**Computed Mutational Analysis of a Three-Helix Minibinder Against Prophage Protein Ps3**

The binder covers a surface on the target, prophage protein Ps3 from Bacillaceae (the chain shown may be one domain of it), that is partly basic and partly greasy. Target residues Lys92, Lys93, Lys99 and Arg103 supply positive charge, with Arg25 and Lys116 nearby. Among them lie Ile100 and Met104, and beside these sit Leu42, Met46, Phe153 and Ile154. The binder is a 70-residue minibinder of three helices. Structures and outcomes here are both a prediction model's reading of the interface; nothing was measured in a laboratory.

Target sequence: MKEKKPSIYDVANYFLYLSSPGTPRSITPLKLQKLTFYAQALNYAMEGEPLFDEDFEAWVHGPVSPELYYEYKNYGSREIDSSTIMKPKLDKKVKNVIKIIWRMYGTKDGKYLENKTHNEKPWQQARNGLDYYQHSNEIIDKTSIKNYYSKKFIVKQTKQ

Starting binder sequence: MTLGEELFEKGLDISEKALAESGNEEYAFALSRFYYQLSRAEDAGNTSDELTLAIFNAFLEDIKEIKEAE

The predicted pose of the binder on its target:
Amino acid sequence: MKEKKPSIYDVANYFLYLSSPGTPRSITPLKLQKLTFYAQALNYAMEGEPLFDEDFEAWVHGPVSPELYYEYKNYGSREIDSSTIMKPKLDKKVKNVIKIIWRMYGTKDGKYLENKTHNEKPWQQARNGLDYYQHSNEIIDKTSIKNYYSKKFIVKQTKQ
Amino acid sequence: MTLGEELFEKGLDISEKALAESGNEEYAFALSRFYYQLSRAEDAGNTSDELTLAIFNAFLEDIKEIKEAE
């Protein structure tokens, strides 16, 4: 029996569960977008598969999920209130990917992570031919994410 | 906590510390991947010498690639 993939909402809720409002480990909507993006990227690198099926679009502010944008837009640039979020039930493999990203990037603010994505090929390629401030809903290709971050995060070859 | 879970948690601590001390993201992720693979093997009950060496060799290749890219 094959495991069901989590939604991007499930992954976002787990990051929020791990967050600590009022500290460097708080999460704003921008930071949440980047954390979920890097969780997807890491899962591609480690497992060869997407963590979730939802796409990211190449917005001015880096990769953005429209799903998460509309869910959390009312917070604006403020931290998301996660003080009452109960521990989500997720498979161990999913939680482990999220925990790795959280430990690496969880103290970085959303602007730091946005700037990081601006220097990486998947976002850049989806923006090719656009002006700096031009709005776009262009989908960042999943194959581009897989190929770039598999090289960036991990030199592959434990396959047997 | 299982041994596999202990290995994973140790990997989180070691990789976070490595990132804070070195600033080298690729190195920190290589450590995290190494411990993740050990944890997965342990949880699967597959701890043969051959698999363990393969996981170690993959990590050493990661380090070699990181060093050569610097």

In the starting design, acidic residues on binder helix 1 (Glu5, Glu9, Asp13, Glu16) pair with the target's lysines and arginines, while Phe8, Leu12 and Leu19 lie against its helix. Binder helix 2 adds Phe29 on the greasy patch, and helix 3 reaches Val155. Each variant below is compared with the baseline, meaning the best design so far.

1. The first variant carries E9L + D13E + E25S. In the baseline, Glu9 and Asp13 on helix 1 form salt bridges with target Lys99 and Arg103, and Glu25 on helix 2 hydrogen-bonds to Tyr105 and pairs with Lys116. The E9L + D13E + E25S variant is likely to bind the target much less avidly than the baseline, which stays unchanged. The model finds no placement it trusts, so there are no new contacts to read. Losing negative charge at 9 and 25 may contribute, but the three mutations are not separated.

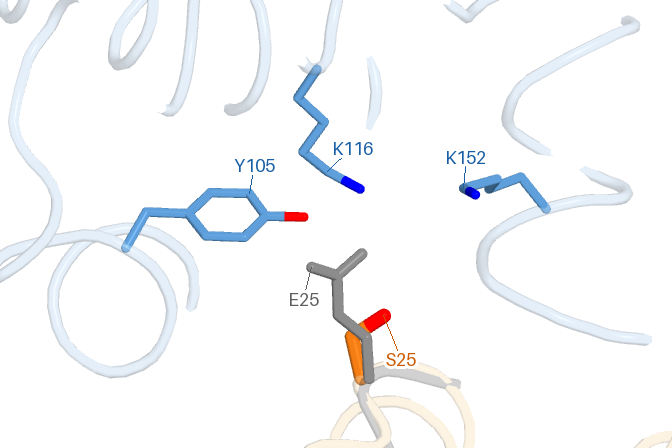
Close-up of E25S laid onto the earlier design's pose, with the old side chain gray, the new one orange and target residues Tyr105, Lys116 and Lys152 blue. These views use one predicted model apiece and draw its polar contacts as dashes; some don't hold up in repeat predictions, and the text doesn't count them.

2. Consider S15A + Y36L. Ser15, on helix 1, makes only slight contact with target Met104; Tyr36, on helix 2, lies on Met46 and Asn96 and hydrogen-bonds to Glu47. Relative to the baseline, the predicted affinity of this binder for the target is greatly raised, and both mutations are carried forward. The pose shifts: Leu36 now lies on Met46 and Ile154, Phe29 reaches Lys152, Leu31 meets Ile100 and Arg33 meets Lys156, while Phe29 leaves Leu42. A nonpolar Leu plausibly suits Met46 and Ile154, though the pair cannot be split here.

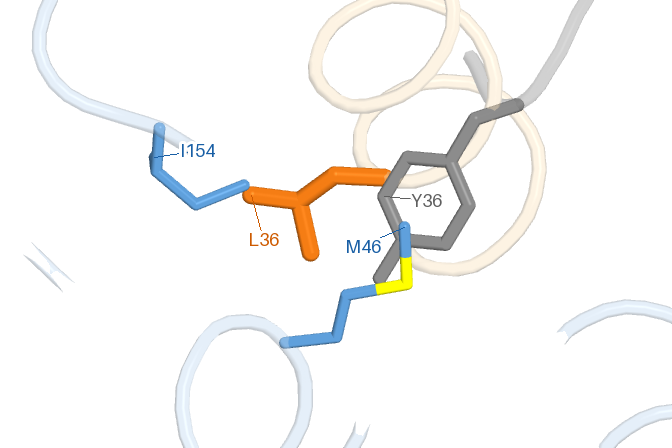
Close-up of Y36L, with the old binder laid onto the new pose and target residues Met46 and Ile154 shown.

3. The next variant combines D13E, R33N and E65L. Asp13 pairs with target Arg103, Arg33 on helix 2 lies against Ile154 and Lys156, and Glu65 on helix 3 forms a salt bridge with Lys156. Grafting D13E + R33N + E65L onto the baseline is predicted to loosen its grip on the target severely, so none is kept. Glu13 and Asn33 retain only slight contact with Arg103 and Ile154, Leu65 has no steady partner, and Asp62 loses its own salt bridge with Lys156. Weaker charge pairing at Arg103 and Lys156 is a likely factor, shared among the three.

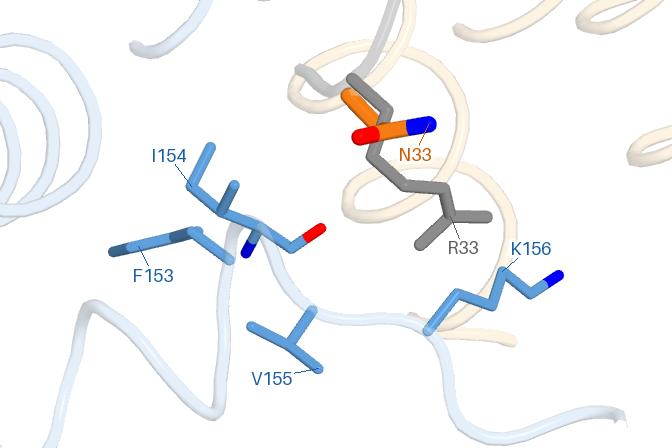
Close-up of R33N, with target residues Phe153, Ile154, Val155 and Lys156 shown.

4. This variant carries L19F + G23E + F29P. Leu19, on helix 1, rests on target Met104; Gly23, in the following loop, touches nothing steadily; Phe29, on helix 2, covers Lys152 and Phe153. The L19F + G23E + F29P variant is likely to bind the target more avidly than the baseline, and all three mutations are carried forward. Phe19 spreads over Met104, Tyr105 and Lys108, Glu23 forms a salt bridge with Lys108, and Pro29 keeps Phe153 but gives up Lys152. Arg33 also gains a hydrogen bond to the backbone of Ile154. The larger aromatic and the added negative charge both look suited to their neighbors, but no single mutation can claim the gain.

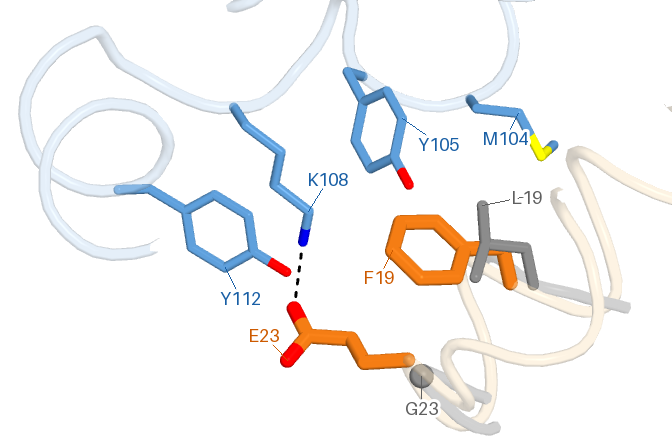
Close-up of L19F and G23E, with target residues Met104, Tyr105, Lys108 and Tyr112 shown.

5. Consider E26S + A28E + E42N, all on helix 2. Glu26 lies against target Gln157, Ala28 sits on Met104, and Glu42 pairs with Lys92. Relative to the baseline, the predicted affinity of this binder for the target is greatly lowered, and the baseline stands. No dependable pose emerges, so the new contacts are unknown. A charged Glu28 against nonpolar Met104 and the loss of charge opposite Lys92 are both plausible causes.

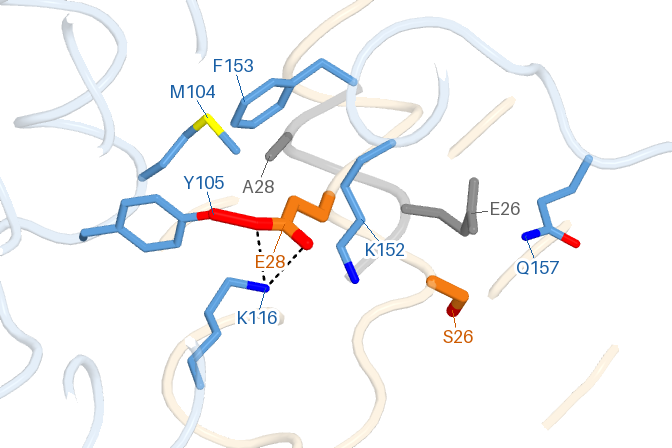
Close-up of A28E and E26S, with target residues Met104, Tyr105, Lys116, Lys152, Phe153 and Gln157 shown.

6. The next variant is E9I + D13S + A28K. Glu9 and Asp13 hold target Lys99 and Arg103 by salt bridges, and Ala28 rests on Met104. Grafting E9I + D13S + A28K onto the baseline is predicted to loosen its grip on the target severely; it is not adopted. Again the model cannot place the binder with confidence. Two acids facing basic residues are gone and a positive charge is added, a combination likely to suit this surface poorly, though the shares are unknown.

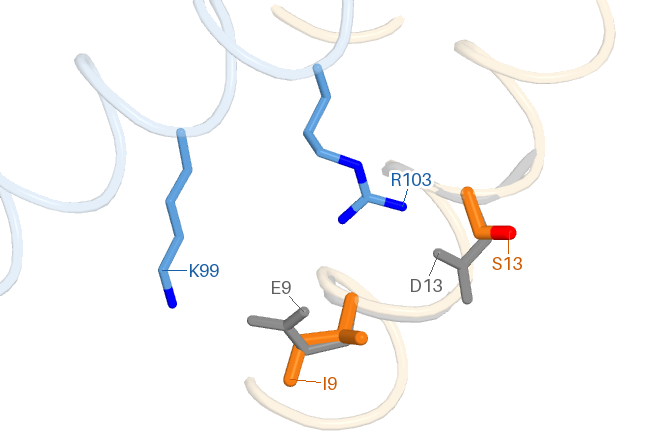
Close-up of E9I and D13S laid onto the earlier design's pose, with target residues Lys99 and Arg103 shown.

7. This variant carries E5Q + L12Q + E65A. Glu5, on helix 1, pairs with target Lys92; Leu12, on the same helix, covers Lys99, Ile100 and Arg103; Glu65, on helix 3, pairs with Lys156. The E5Q + L12Q + E65A variant is likely to bind the target much less avidly than the baseline, which remains in place. The interface is not predicted reliably enough to list contacts. Two charge pairs are removed and a nonpolar residue beside Ile100 becomes polar, any of which may matter.

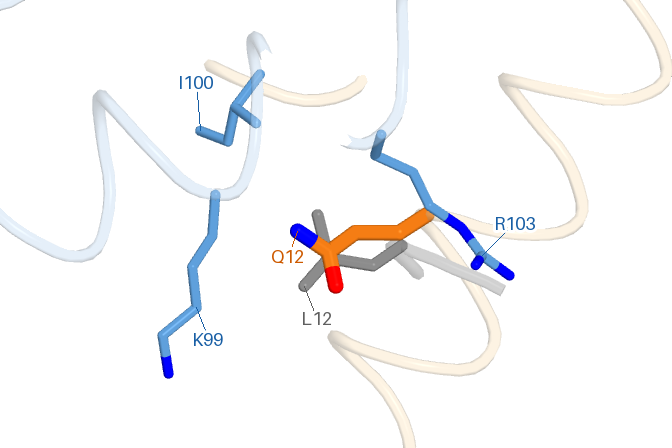
Close-up of L12Q, with target residues Lys99, Ile100 and Arg103 shown.

8. Consider G4A + L36Y. Gly4, on helix 1, has no steady target contact, and Leu36 lies on target Met46 and Ile154. Relative to the baseline, the predicted affinity of this binder for the target is neither raised nor lowered, and the baseline is kept. Tyr36 covers the same two residues. Elsewhere Ala28 gains Tyr105, but Glu26 leaves Gln157, Arg33 loses its hydrogen bond to the Ile154 backbone, and two like-charge pairs draw close: Arg40 with Lys93, and Asp43 with Glu47. Tyr probably has enough nonpolar surface to stand in for Leu here.

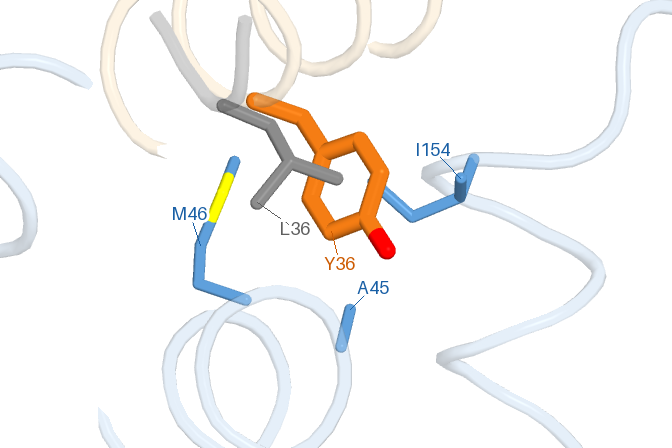
Close-up of L36Y, with target residues Ala45, Met46 and Ile154 shown.

9. The next variant is Y27W + D43Q, both on helix 2. Tyr27 only grazes target Met104, whereas Asp43 forms a salt bridge with Lys93. Grafting Y27W + D43Q onto the baseline is predicted to loosen its grip on the target severely, so neither is kept. Trp27 does gain packing on Arg103 and Met104, and the backbone of Leu12 hydrogen-bonds to Arg103. Yet Phe19 leaves Met104 and Tyr105, Glu16 no longer packs on Arg103, and Gln43 touches nothing steadily. The bulkier Trp may crowd out Phe19, while the lost charge at 43 may add to the harm.

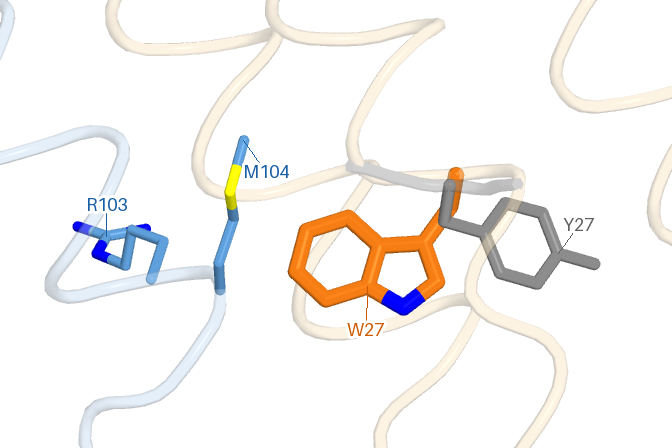
Close-up of Y27W, with target residues Arg103 and Met104 shown.

10. This variant carries F8H + E9W + L12W, all on helix 1. Phe8 packs against target Asn96 and Ile100, Glu9 pairs with Lys99, and Leu12 covers Lys99, Ile100 and Arg103. The F8H + E9W + L12W variant is likely to bind the target much less avidly than the baseline, which is retained. No trustworthy pose results. Three neighboring contacts change at once; a more polar residue at 8, a missing charge at 9 and extra bulk at 12 are all possible reasons.

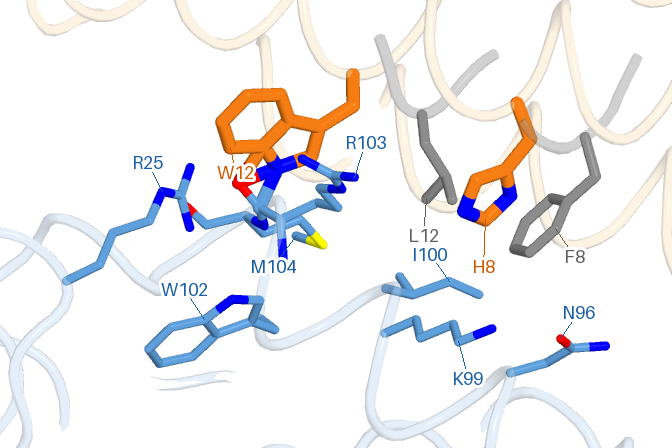
Close-up of L12W and F8H, with target residues Arg25, Asn96, Lys99, Ile100, Trp102, Arg103 and Met104 shown.

11. Consider E5D + E23D + D62E. Glu5 packs on and pairs with target Lys92, Glu23 in the loop pairs with Lys108, and Asp62 on helix 3 pairs with Lys156. Relative to the baseline, the predicted affinity of this binder for the target is neither raised nor lowered, and the baseline stays. Asp5 and Asp23 keep their salt bridges, while Glu62 packs on Lys156 instead of pairing with it. Every swap preserves negative charge, which probably explains the tolerance.

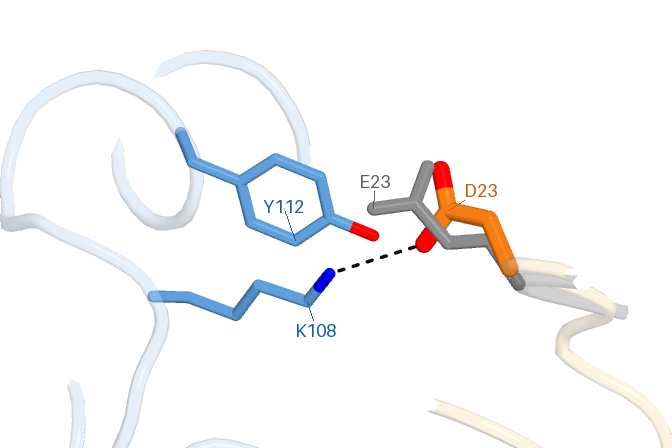
Close-up of E23D, with target residues Lys108 and Tyr112 shown.

12. The next variant is L12K + A28P + D43E. Leu12 covers target Lys99, Ile100 and Arg103, Ala28 sits on Met104, and Asp43 pairs with Lys93. Grafting L12K + A28P + D43E onto the baseline is predicted to loosen its grip on the target severely; nothing is carried forward. The model offers no pose worth interpreting. Lys12 would put positive charge beside Lys99 and Arg103, a likely source of repulsion, but Pro28 within a helix could also be disruptive.

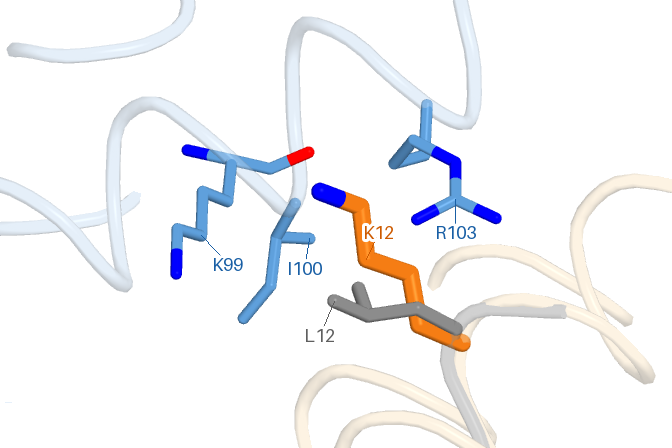
Close-up of L12K laid onto the earlier design's pose, with target residues Lys99, Ile100 and Arg103 shown.

13. This variant carries E9H + L36S + E42K. Glu9 pairs with target Lys99, Leu36 covers Met46 and Ile154, and Glu42 pairs with Lys92. The E9H + L36S + E42K variant is likely to bind the target much less avidly than the baseline, which is unchanged. His9 and Ser36 keep only traces of the old contacts, Lys42 has none, and Phe19 leaves Tyr105. Two lost salt bridges and a small polar residue on a greasy patch together fit the result.

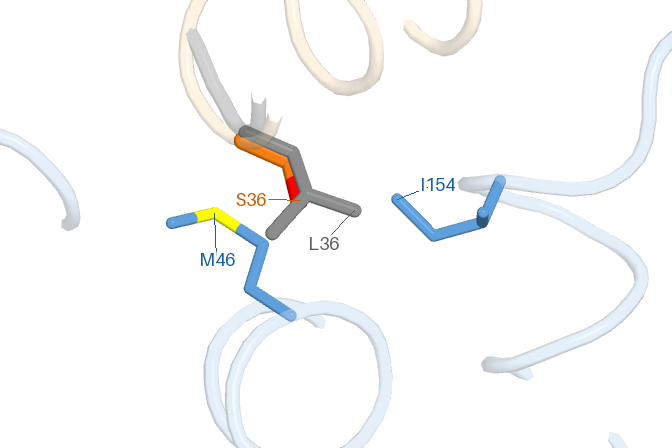
Close-up of L36S, with target residues Met46 and Ile154 shown.

14. Consider E16L + S39E. Glu16, on helix 1, forms salt bridges with target Arg25 and Arg103; Ser39, on helix 2, lightly touches Glu47 and Lys93. Relative to the baseline, the predicted affinity of this binder for the target is greatly lowered, and the baseline holds. The predicted pose is too uncertain to yield contacts. Removing the charge that faces two arginines is a plausible cause, though S39E is not ruled out.

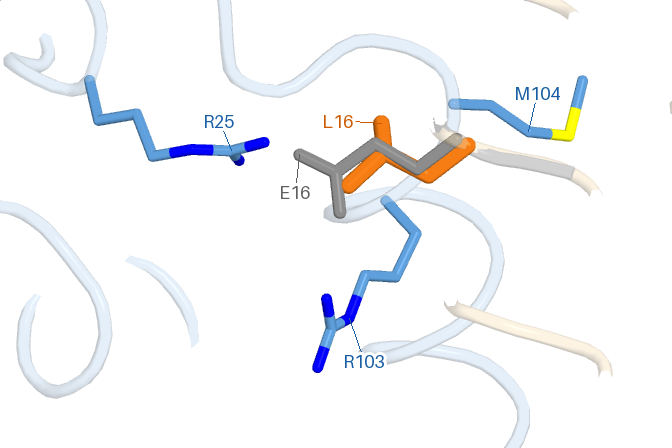
Close-up of E16L, with target residues Arg25, Arg103 and Met104 shown.

15. The next variant is A15Q + P29V. Ala15 makes slight contact with target Met104, and Pro29 packs on Phe153. Grafting A15Q + P29V onto the baseline is predicted to loosen its grip on the target, by a plain but not extreme margin, so neither is adopted. The pose shifts. Gln15 hydrogen-bonds to the backbone of Ile100, Val29 reaches Leu42 as well as Phe153, and Glu9 now pairs with Arg103. In exchange, Phe19 leaves Lys108, Glu26 leaves Gln157 and Leu31 leaves Ile100. The contacts do not clearly explain the loss, since gains and losses are mixed.

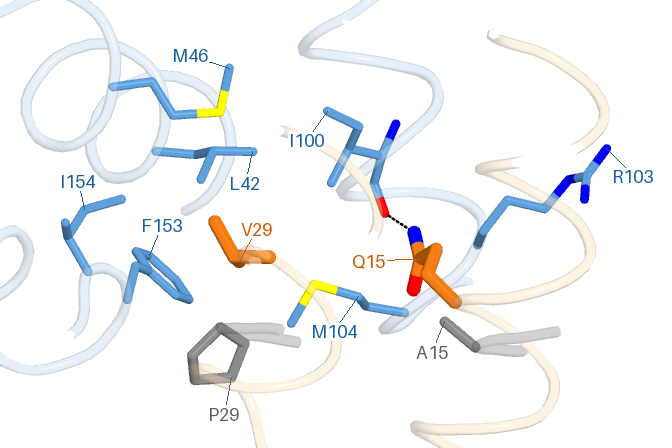
Close-up of P29V and A15Q, with target residues Leu42, Met46, Ile100, Arg103, Met104, Phe153 and Ile154 shown.

16. This variant carries E16V + R33E. Glu16 pairs with target Arg25 and Arg103, and Arg33 packs on Ile154 and Lys156 and hydrogen-bonds to the Ile154 backbone. The E16V + R33E variant is likely to bind the target much less avidly than the baseline, which is kept. Val16 still packs on Arg103 but has no salt bridge, Glu33 barely meets Ile154, and both Glu26 and Ala28 lose their contacts. The lost charge pairs at 16 and the lost hydrogen bond at 33 likely both count.

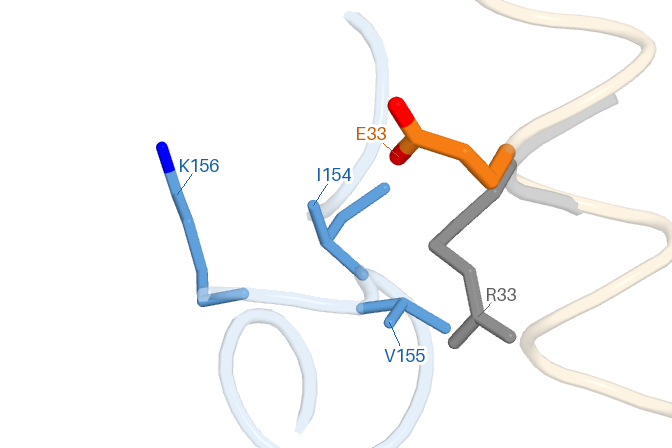
Close-up of R33E, with target residues Ile154, Val155 and Lys156 shown.

17. Consider A15S + L36Y, which restores the starting residues at both positions. Ala15 lightly touches target Met104, and Leu36 covers Met46 and Ile154. Relative to the baseline, the predicted affinity of this binder for the target is neither raised nor lowered, and the baseline stays. Ser15 packs on Met104 and Tyr36 holds Met46 and Ile154, while Glu26 leaves Gln157 and Arg33 loses its backbone hydrogen bond. The earlier benefit of Ala15 and Leu36 thus seems to depend on the rest of the sequence; the contacts do not say why.

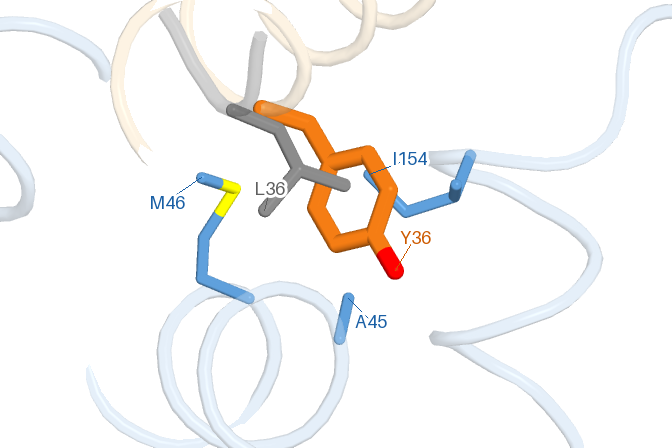
Close-up of L36Y, with target residues Ala45, Met46 and Ile154 shown.

The best design overall is the variant from paragraph 4, which carries S15A + Y36L + L19F + G23E + F29P and is predicted to bind far more avidly than the starting design.

Final binder sequence: MTLGEELFEKGLDIAEKAFAESENEEYAPALSRFYLQLSRAEDAGNTSDELTLAIFNAFLEDIKEIKEAE

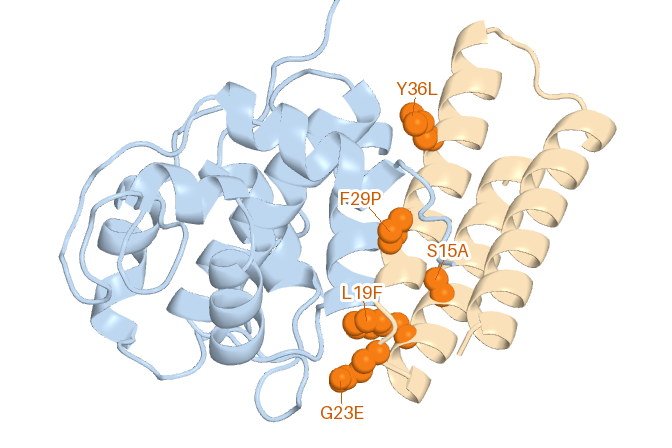
The whole final complex, with the target pale blue, the binder pale orange and the side chains that differ from the start as orange spheres.

**What this target wants from a binder**

The predictions favor acidic side chains facing the target's basic residues: Glu5 and Glu42 toward Lys92, Glu9 toward Lys99, Asp13 and Glu16 toward Arg103, Asp43 toward Lys93, and Asp62 and Glu65 toward Lys156. Every variant that neutralizes or reverses one of these charges fares much worse, though always alongside other mutations. Exchanging Asp and Glu is tolerated at 5, 23 and 62 together, but variants with D13E or D43E do poorly, so length may matter there.

Between the charges, the predictions favor nonpolar residues: Leu12 over Ile100, Phe19 over Met104 and Tyr105, and Leu or Tyr at 36 over Met46 and Ile154. Gln, Trp and Lys at 12, and Ser at 36, appear only in much weaker variants. Position 28 seems to want a small residue against Met104, since Glu, Lys and Pro all accompany large losses. Arg33 looks worth keeping beside Ile154 and Lys156.

What to avoid, then, is positive charge facing the basic helix, polar residues on the greasy patch, and added bulk that displaces Phe19. Most of these lessons come from combined mutations, so each is a lead to test singly rather than a settled rule.